# Nanobody variants against the negative regulator GrlR

Target, the negative regulator GrlR from Enterobacterales: MKDGIYKMVFENNGQRNGQCDGVISIRKNHLNGGDNVFFYRGIINSEGVSLRVARINPGDTTVMNGIDNVELVLKLNESSFGANFEGHVWSRPDLTVRGSLTFLSDLL

Starting nanobody, numbered sequentially rather than by an antibody scheme: QLQLVESGGGLVQAGGSLRLSCTASGSAYRMGWFRQGPGKEREFVAYISQFDGETYYADSVKGRFTISRDNAKNTLYLQMNSLKSEDTAVYYCAAVRSQPSPAFVWGKGTRVTVSS

Predicted complex (target, then binder):
């Protein structure tokens, strides 16, 4: 993936998981970012993508109740506008995740 | 192409200890343990993050089980202490396969039986 600032959108079988669009930076295969509920930390390597998702405010359950601190197992599929991703929650392989990354800007 | 081989299961008395091992035959990352007890669905036990070694445990095993990984040997461990009859299960190693796409790969499992 090209280094940059990306818009991140989750898509789960045509339903949003109670999450707004987020922003993520990618620098040397490290992902960092957040939205108004969660922050993200991740890494891209030859095995795929690991993305850790945690609440900004512990104990806030107004969005995605029951999801506090999880790791997502993702594959990126690069596209003309950034990338699509798909995968699942590590501890709950039945909870699938899909979405997209859209390039916004270079990093400083 | 990726295969996982568990070992170390067996019969143990309650309060005892066992150490499970899982050796991967190829590239693997984000390895962890699940288990399936008699008449139950497979459930998460423990996970160790590849990028910083942070560990995650199911509440039922916190404080009793310790997950670790030896990257040089490509081997995942589960140290199980203070075993209870409720821990009786087939324990499965899991990892993410890199080819053709990221997906879970499961071992065949190793049986742990805890007798009272």
């Amino acid at each position: 993936m090209k280094d940059g600032i990306y818009k991140m959108v989750f898509e789960n079988n045509g339903q949003r998981n109670g999450q707004c669009d987020g922003v993520i930076s990618i620098r040397k295969n490290h992902l960092n970012g957040g939205d108004n509920v969660f922050f993200y930390r991740g890494i891209i390597n030859s095995e795929g993508v690991s993305l850790r998702v945690a609440r900004i405010n512990p104990g806030d359950t107004t969005v995605m109740n029951g999801i506090d601190n999880v790791e997502l197992v993702l594959k990126l599929n690069e596209s003309s506008f950034g990338a699509n991703f798909e995968g699942h929650v590590w501890s709950r392989p039945d909870l699938t995740v899909r979405g997209s990354l859209t390039f916004l800007s270079d990093l400083l | 192409q990726l295969q996982l081989v568990e070992s170390g299961g067996g019969l143990v008395q309650a309060g005892g200890s066992l150490r499970l091992s899982c050796t991967a035959s190829g590239s693997a990352y984000r390895m962890g343990w699940f288990r399936q007890g008699p008449g139950k669905e497979r459930e998460f036990v423990a996970y160790i993050s590849q990028f910083d070694g942070e560990t995650y445990y199911a509440d039922s095993v916190k404080g009793r089980f310790t997950i670790s990984r030896d990257n040089a040997k490509n081997t995942l461990y589960l140290q199980m202490n203070s075993l209870k009859s409720e821990d009786t299960a087939v324990y499965y190693c899991a990892a993410v396969r890199s080819q053709p796409s990221p997906a879970f790969v499961w071992g065949k499992g190793t049986r742990v039986t805890v007798s009272s």

All structures and outcomes here are computed predictions, and none has been confirmed by experiment.

Design 1. A95V ranks higher than the starting nanobody and becomes the working design. The alanine only grazes target W90, and the valine only grazes target E47. The benefit may therefore be indirect: binder Y29 and R30 gain backbone hydrogen bonds to target E47, although some packing is lost, including that of binder F104 on target W90.

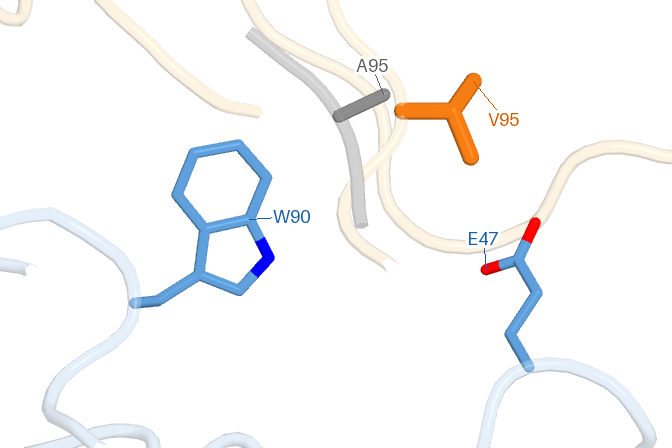
A95V beside target E47 and W90, with the old side chain in gray, the new one in orange and target residues in blue. Here and below, any dashes link polar atoms that lie close in one sampled model; the text follows the consensus of the predictions, so the two can differ.

Design 2. R30N with F51H is predicted to bind far more weakly. In the working design, binder R30 forms a salt bridge with target E47, hydrogen-bonds to S50 and lies against V73 and W90, while binder F51 covers the strands around target I43. The variant cannot be placed reliably, so its contacts are unknown, and neither mutation can be blamed alone.

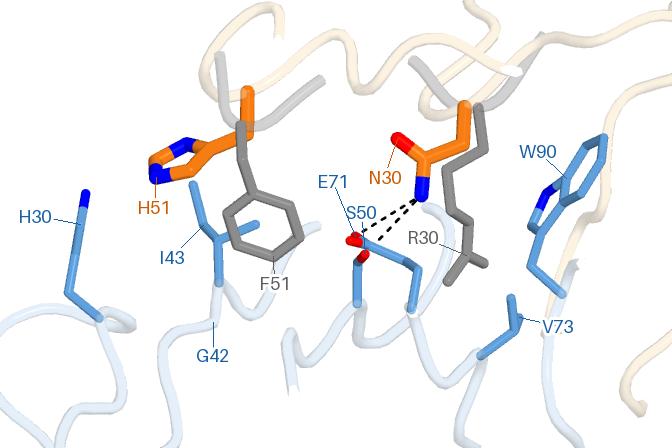
R30N and F51H with target residues including I43, S50, V73 and W90.

Design 3. F51W with S101T ranks lower than the working design. Despite its larger ring, tryptophan keeps only target I43, S50 and R52 from the patch that phenylalanine covers, which suggests an awkward fit. Binder T101 adds just a glancing contact with target K75, and binder R30 loses its backbone hydrogen bond to target E47. Either mutation could contribute.

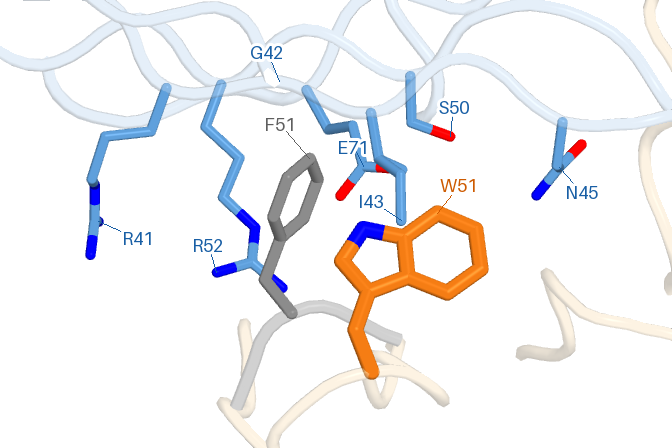
F51W with target residues including R41, I43, S50 and R52.

Design 4. F51L is predicted to bind more tightly and is carried forward. Leucine stays against target G42, I43, R52 and E71 while giving up the rest of the phenylalanine's patch. No new contact explains the gain, though a smaller side chain may sit more easily on these strands.

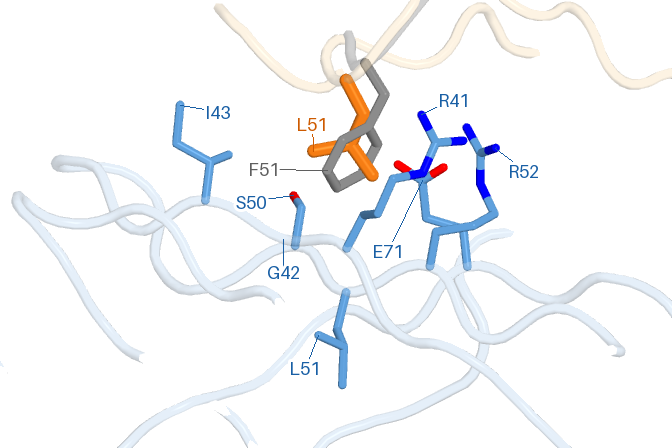
F51L with target residues including G42, I43, R52 and E71.

Design 5. Together, V96T and Q99V rank higher, and both join the working design. Binder T96 replaces valine's packing on target V73 and W90 with a hydrogen bond to W90. Binder V99 gives up glutamine's hydrogen bonds to the target backbone and rests on target V73, L74 and K75, a stretch that plausibly suits a small hydrophobic group. Binder Y29 and Y47 gain hydrogen bonds to target N45 and E71 respectively, while binder R30 loses its salt bridge. The credit cannot be divided between the mutations.

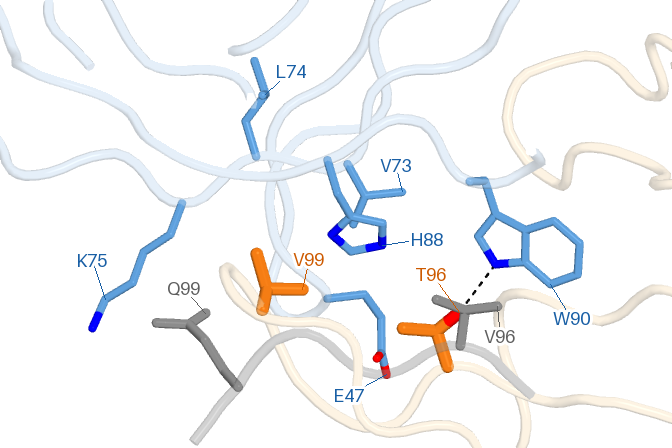
Q99V and V96T near target V73, L74, K75 and W90, with the old binder laid onto the new pose.

Design 6. R30K ranks far lower, although it preserves the charge. Arginine hydrogen-bonds to target S50 and the E47 backbone while lying against V73 and W90. Lysine keeps the V73 contact and makes a backbone hydrogen bond to W90, but loses the bonds to S50 and E47. The site seems to need arginine's broad, hydrogen-bonding guanidinium group more than a positive charge as such.

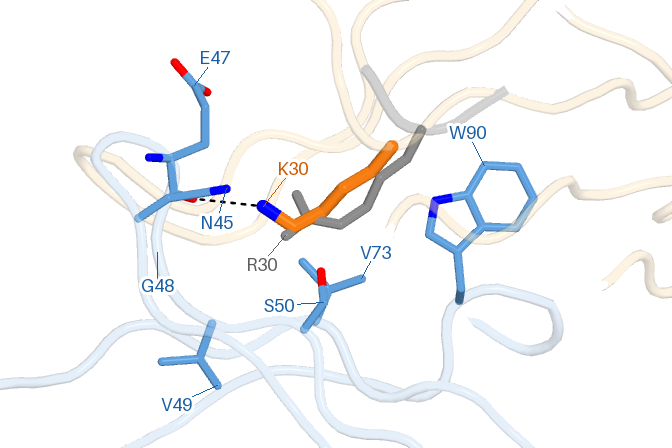
R30K with target residues including E47, S50, V73 and W90.

Design 7. With R30V, the nanobody is predicted to bind much more weakly. Valine is short and has no polar tip, and of the arginine's partners it retains only target W90. The binder shifts, and its E54 loses the salt bridge to target R52, suggesting that R30 helps set the whole orientation.

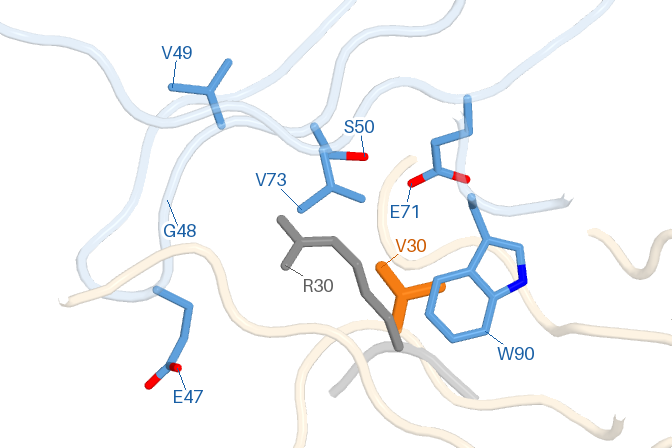
R30V near target E47, S50, V73 and W90.

Design 8. Y47F ranks far below the working design. Binder Y47 rests against target E71 and W90 and hydrogen-bonds to E71. Phenylalanine lacks only the hydroxyl, yet the variant has no dependable modelled position on the target. This points to the bond with the glutamate as an important anchor.

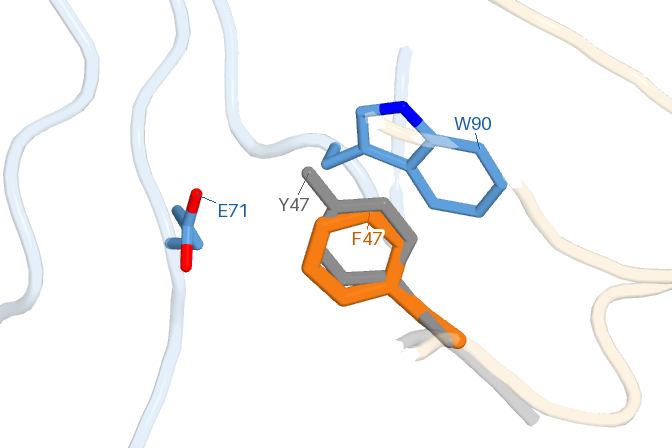
Y47F beside target E71 and W90.

Design 9. Combining Y29K and M31I gives a design expected to bind far more weakly. Binder K29 still touches target E47 but lacks the tyrosine's hydrogen bond to target N45, and binder residue 31 only brushes target W90 in either form. Binder P100 also loses its backbone hydrogen bond to target H88. New contacts from binder Q50 apparently do not compensate, and each mutation's share is unknown.

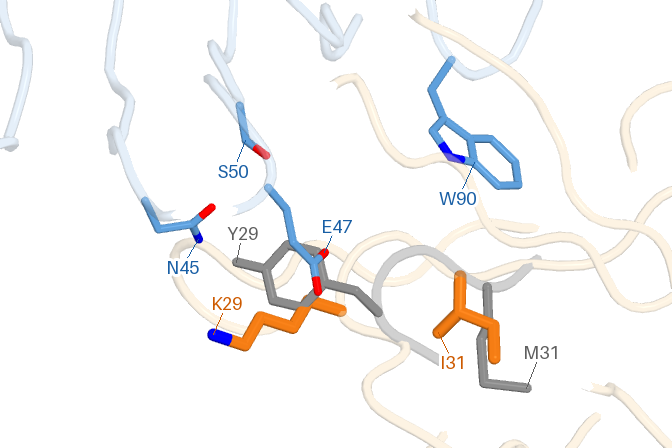
Y29K and M31I with target N45, E47, S50 and W90.

Design 10. Y29E with E54D ranks lower. Binder E29 loses the hydrogen bond to target N45 and puts a negative charge beside target E47. At binder position 54, aspartate keeps the charge but appears too short to hold the salt bridge with target R52. The hydrogen bond from binder T96 to target W90 also disappears. Either mutation, or both, could account for the drop.

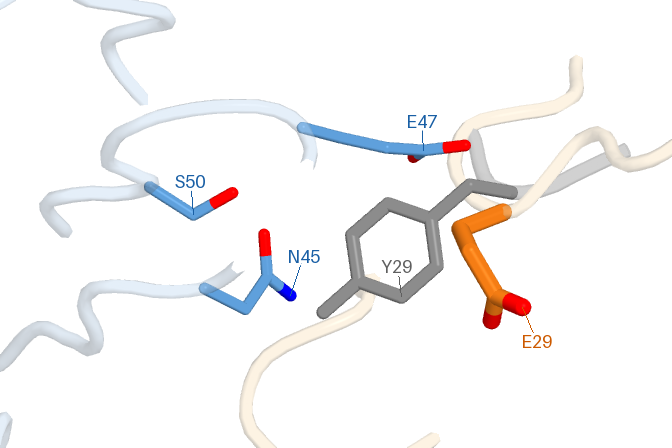
Y29E beside target N45, E47 and S50.

Design 11. The pair M31V and F104V is predicted to bind much more weakly. In the working design, binder M31 makes little contact, whereas binder F104 lies against target W90 and P93. Losing that aromatic ring is a plausible cause, but the variant's placement is too uncertain to show it, and M31V might disturb the nanobody's own packing.

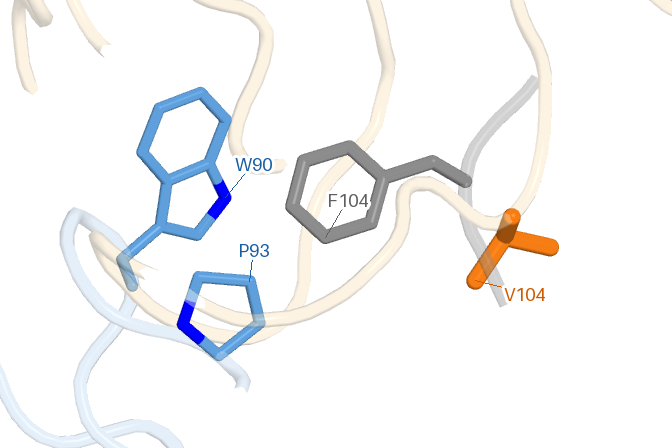
F104V near target W90 and P93, with the variant laid onto the earlier design's pose.

Design 12. R30L with G32T ranks far lower. A leucine side chain cannot reproduce arginine's hydrogen bonds to target S50 and the E47 backbone, and threonine adds bulk where binder G32 just reaches target W90. No reliable complex emerges, so both explanations remain conjecture.

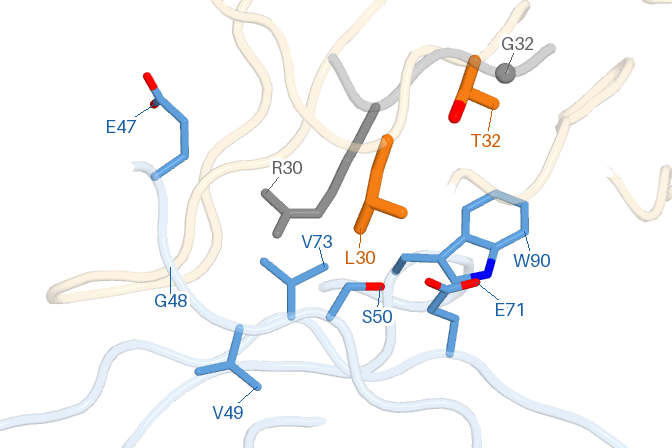
R30L and G32T with target residues including E47, S50, V73 and W90.

Design 13. L51S ranks about level with the working design, which keeps its leucine. Leucine touches target G42 and I43, while serine touches only I43. Elsewhere, binder Y56 gains packing on target R52, and binder D52 comes near the like-charged target E71. Extensive hydrophobic contact seems unnecessary at position 51.

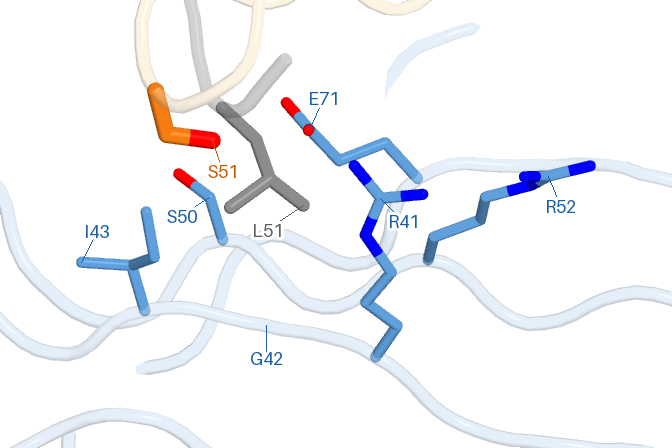
L51S with target residues including G42, I43, R52 and E71.

Design 14. Y47K is predicted to bind far more weakly. Lysine could in principle pair with target E71, but the variant settles into no convincing arrangement. Taken with Y47F, this suggests that the site needs both parts of tyrosine: the ring against target E71 and W90, and the hydroxyl bonded to E71.

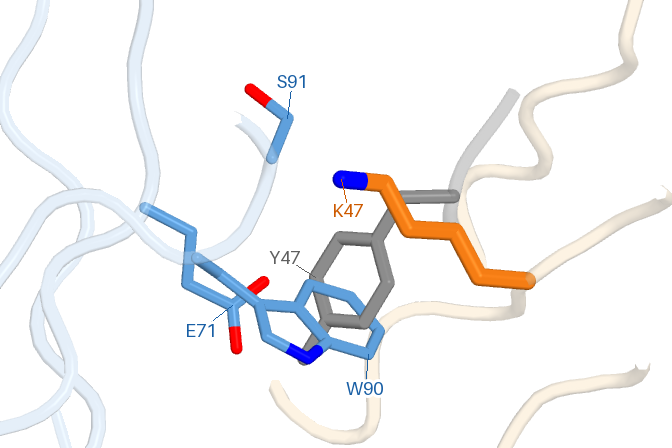
Y47K beside target E71, W90 and S91.

Design 15. R30Y ranks much lower. The tyrosine lies against target S50 and W90 but makes none of arginine's hydrogen bonds. Binder D52 gains a salt bridge to target R52, while binder Y56 leaves target V70 and E71, and binder V99 leaves target V73. Bulk and a hydroxyl appear to be no substitute for the guanidinium group.

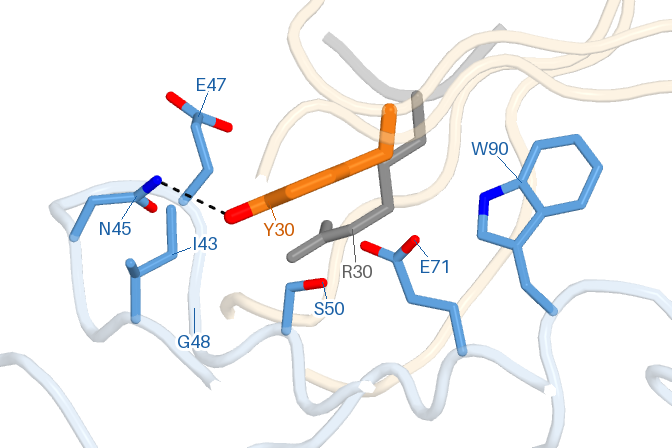
R30Y with target residues including E47, S50 and W90.

Design 16. With T96I, the nanobody is expected to bind far more weakly. Isoleucine contacts target V73, H88 and W90, but the threonine's hydrogen bond to W90 is gone. So are the bonds from binder Y29 to target N45 and from binder Y47 to target E71. The larger, nonpolar side chain may push the surrounding interface out of alignment.

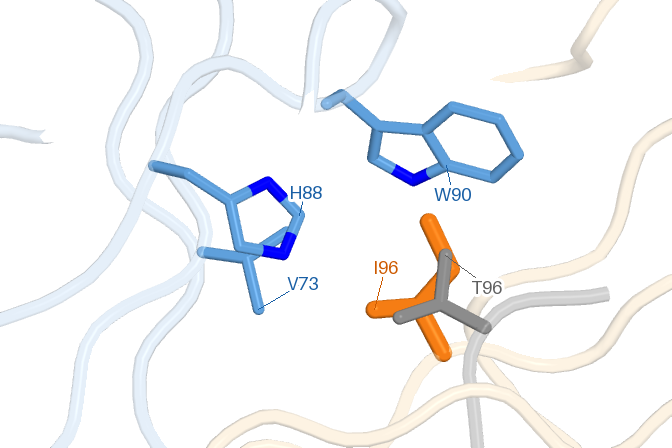
T96I beside target V73, H88 and W90.

Design 17. P102Y leaves the ranking essentially unchanged and is not carried forward. Proline sits against target H88 and P93, whereas tyrosine reaches target E47, G48, V73 and K75. Meanwhile binder V99 loses target V73 and L74, and binder P100 loses target K75, so the new packing probably just replaces existing contacts.

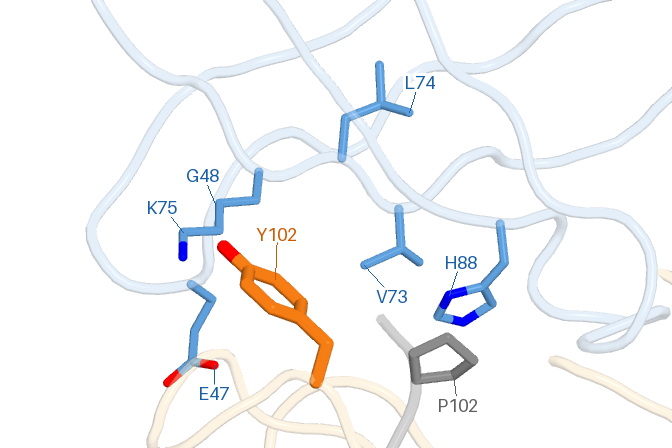
P102Y near target E47, G48, V73 and K75, with the old binder laid onto the new pose.

The best design overall is design 5, which carries F51L, A95V, V96T and Q99V. It ranks far higher than the starting nanobody, and its interface is predicted with confidence.

Final sequence: QLQLVESGGGLVQAGGSLRLSCTASGSAYRMGWFRQGPGKEREFVAYISQLDGETYYADSVKGRFTISRDNAKNTLYLQMNSLKSEDTAVYYCAVTRSVPSPAFVWGKGTRVTVSS

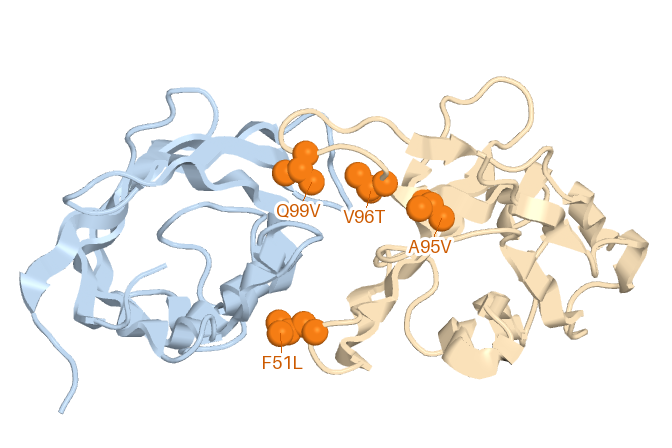
The whole final complex, with the target in pale blue, the binder in pale orange and side chains that differ from the start as orange spheres.

Against GrlR, the predictions favor a binder that surrounds target W90 and places specific hydrogen bonds nearby. The clearest requirements are arginine at binder position 30, bonded to target S50 and the E47 backbone, and tyrosine at binder position 47, bonded to target E71. Every replacement tried at either position ranks far lower, even the conservative R30K and Y47F.

The predictions also favor valine at binder position 95 and the combination of a small, polar T96 at target W90 with a hydrophobic V99 along target V73 to K75. Binder Y29 at target N45, binder E54 at target R52 and binder F104 on target W90 and P93 look worth keeping, although the evidence for each comes from paired mutations.

Binder position 51 does about as well with serine as with leucine, and position 102 accepts proline or tyrosine. The changes to avoid are an aromatic ring at position 51, a larger hydrophobic side chain at position 96, and any exchange that sacrifices the hydrogen bonds of binder R30 or Y47.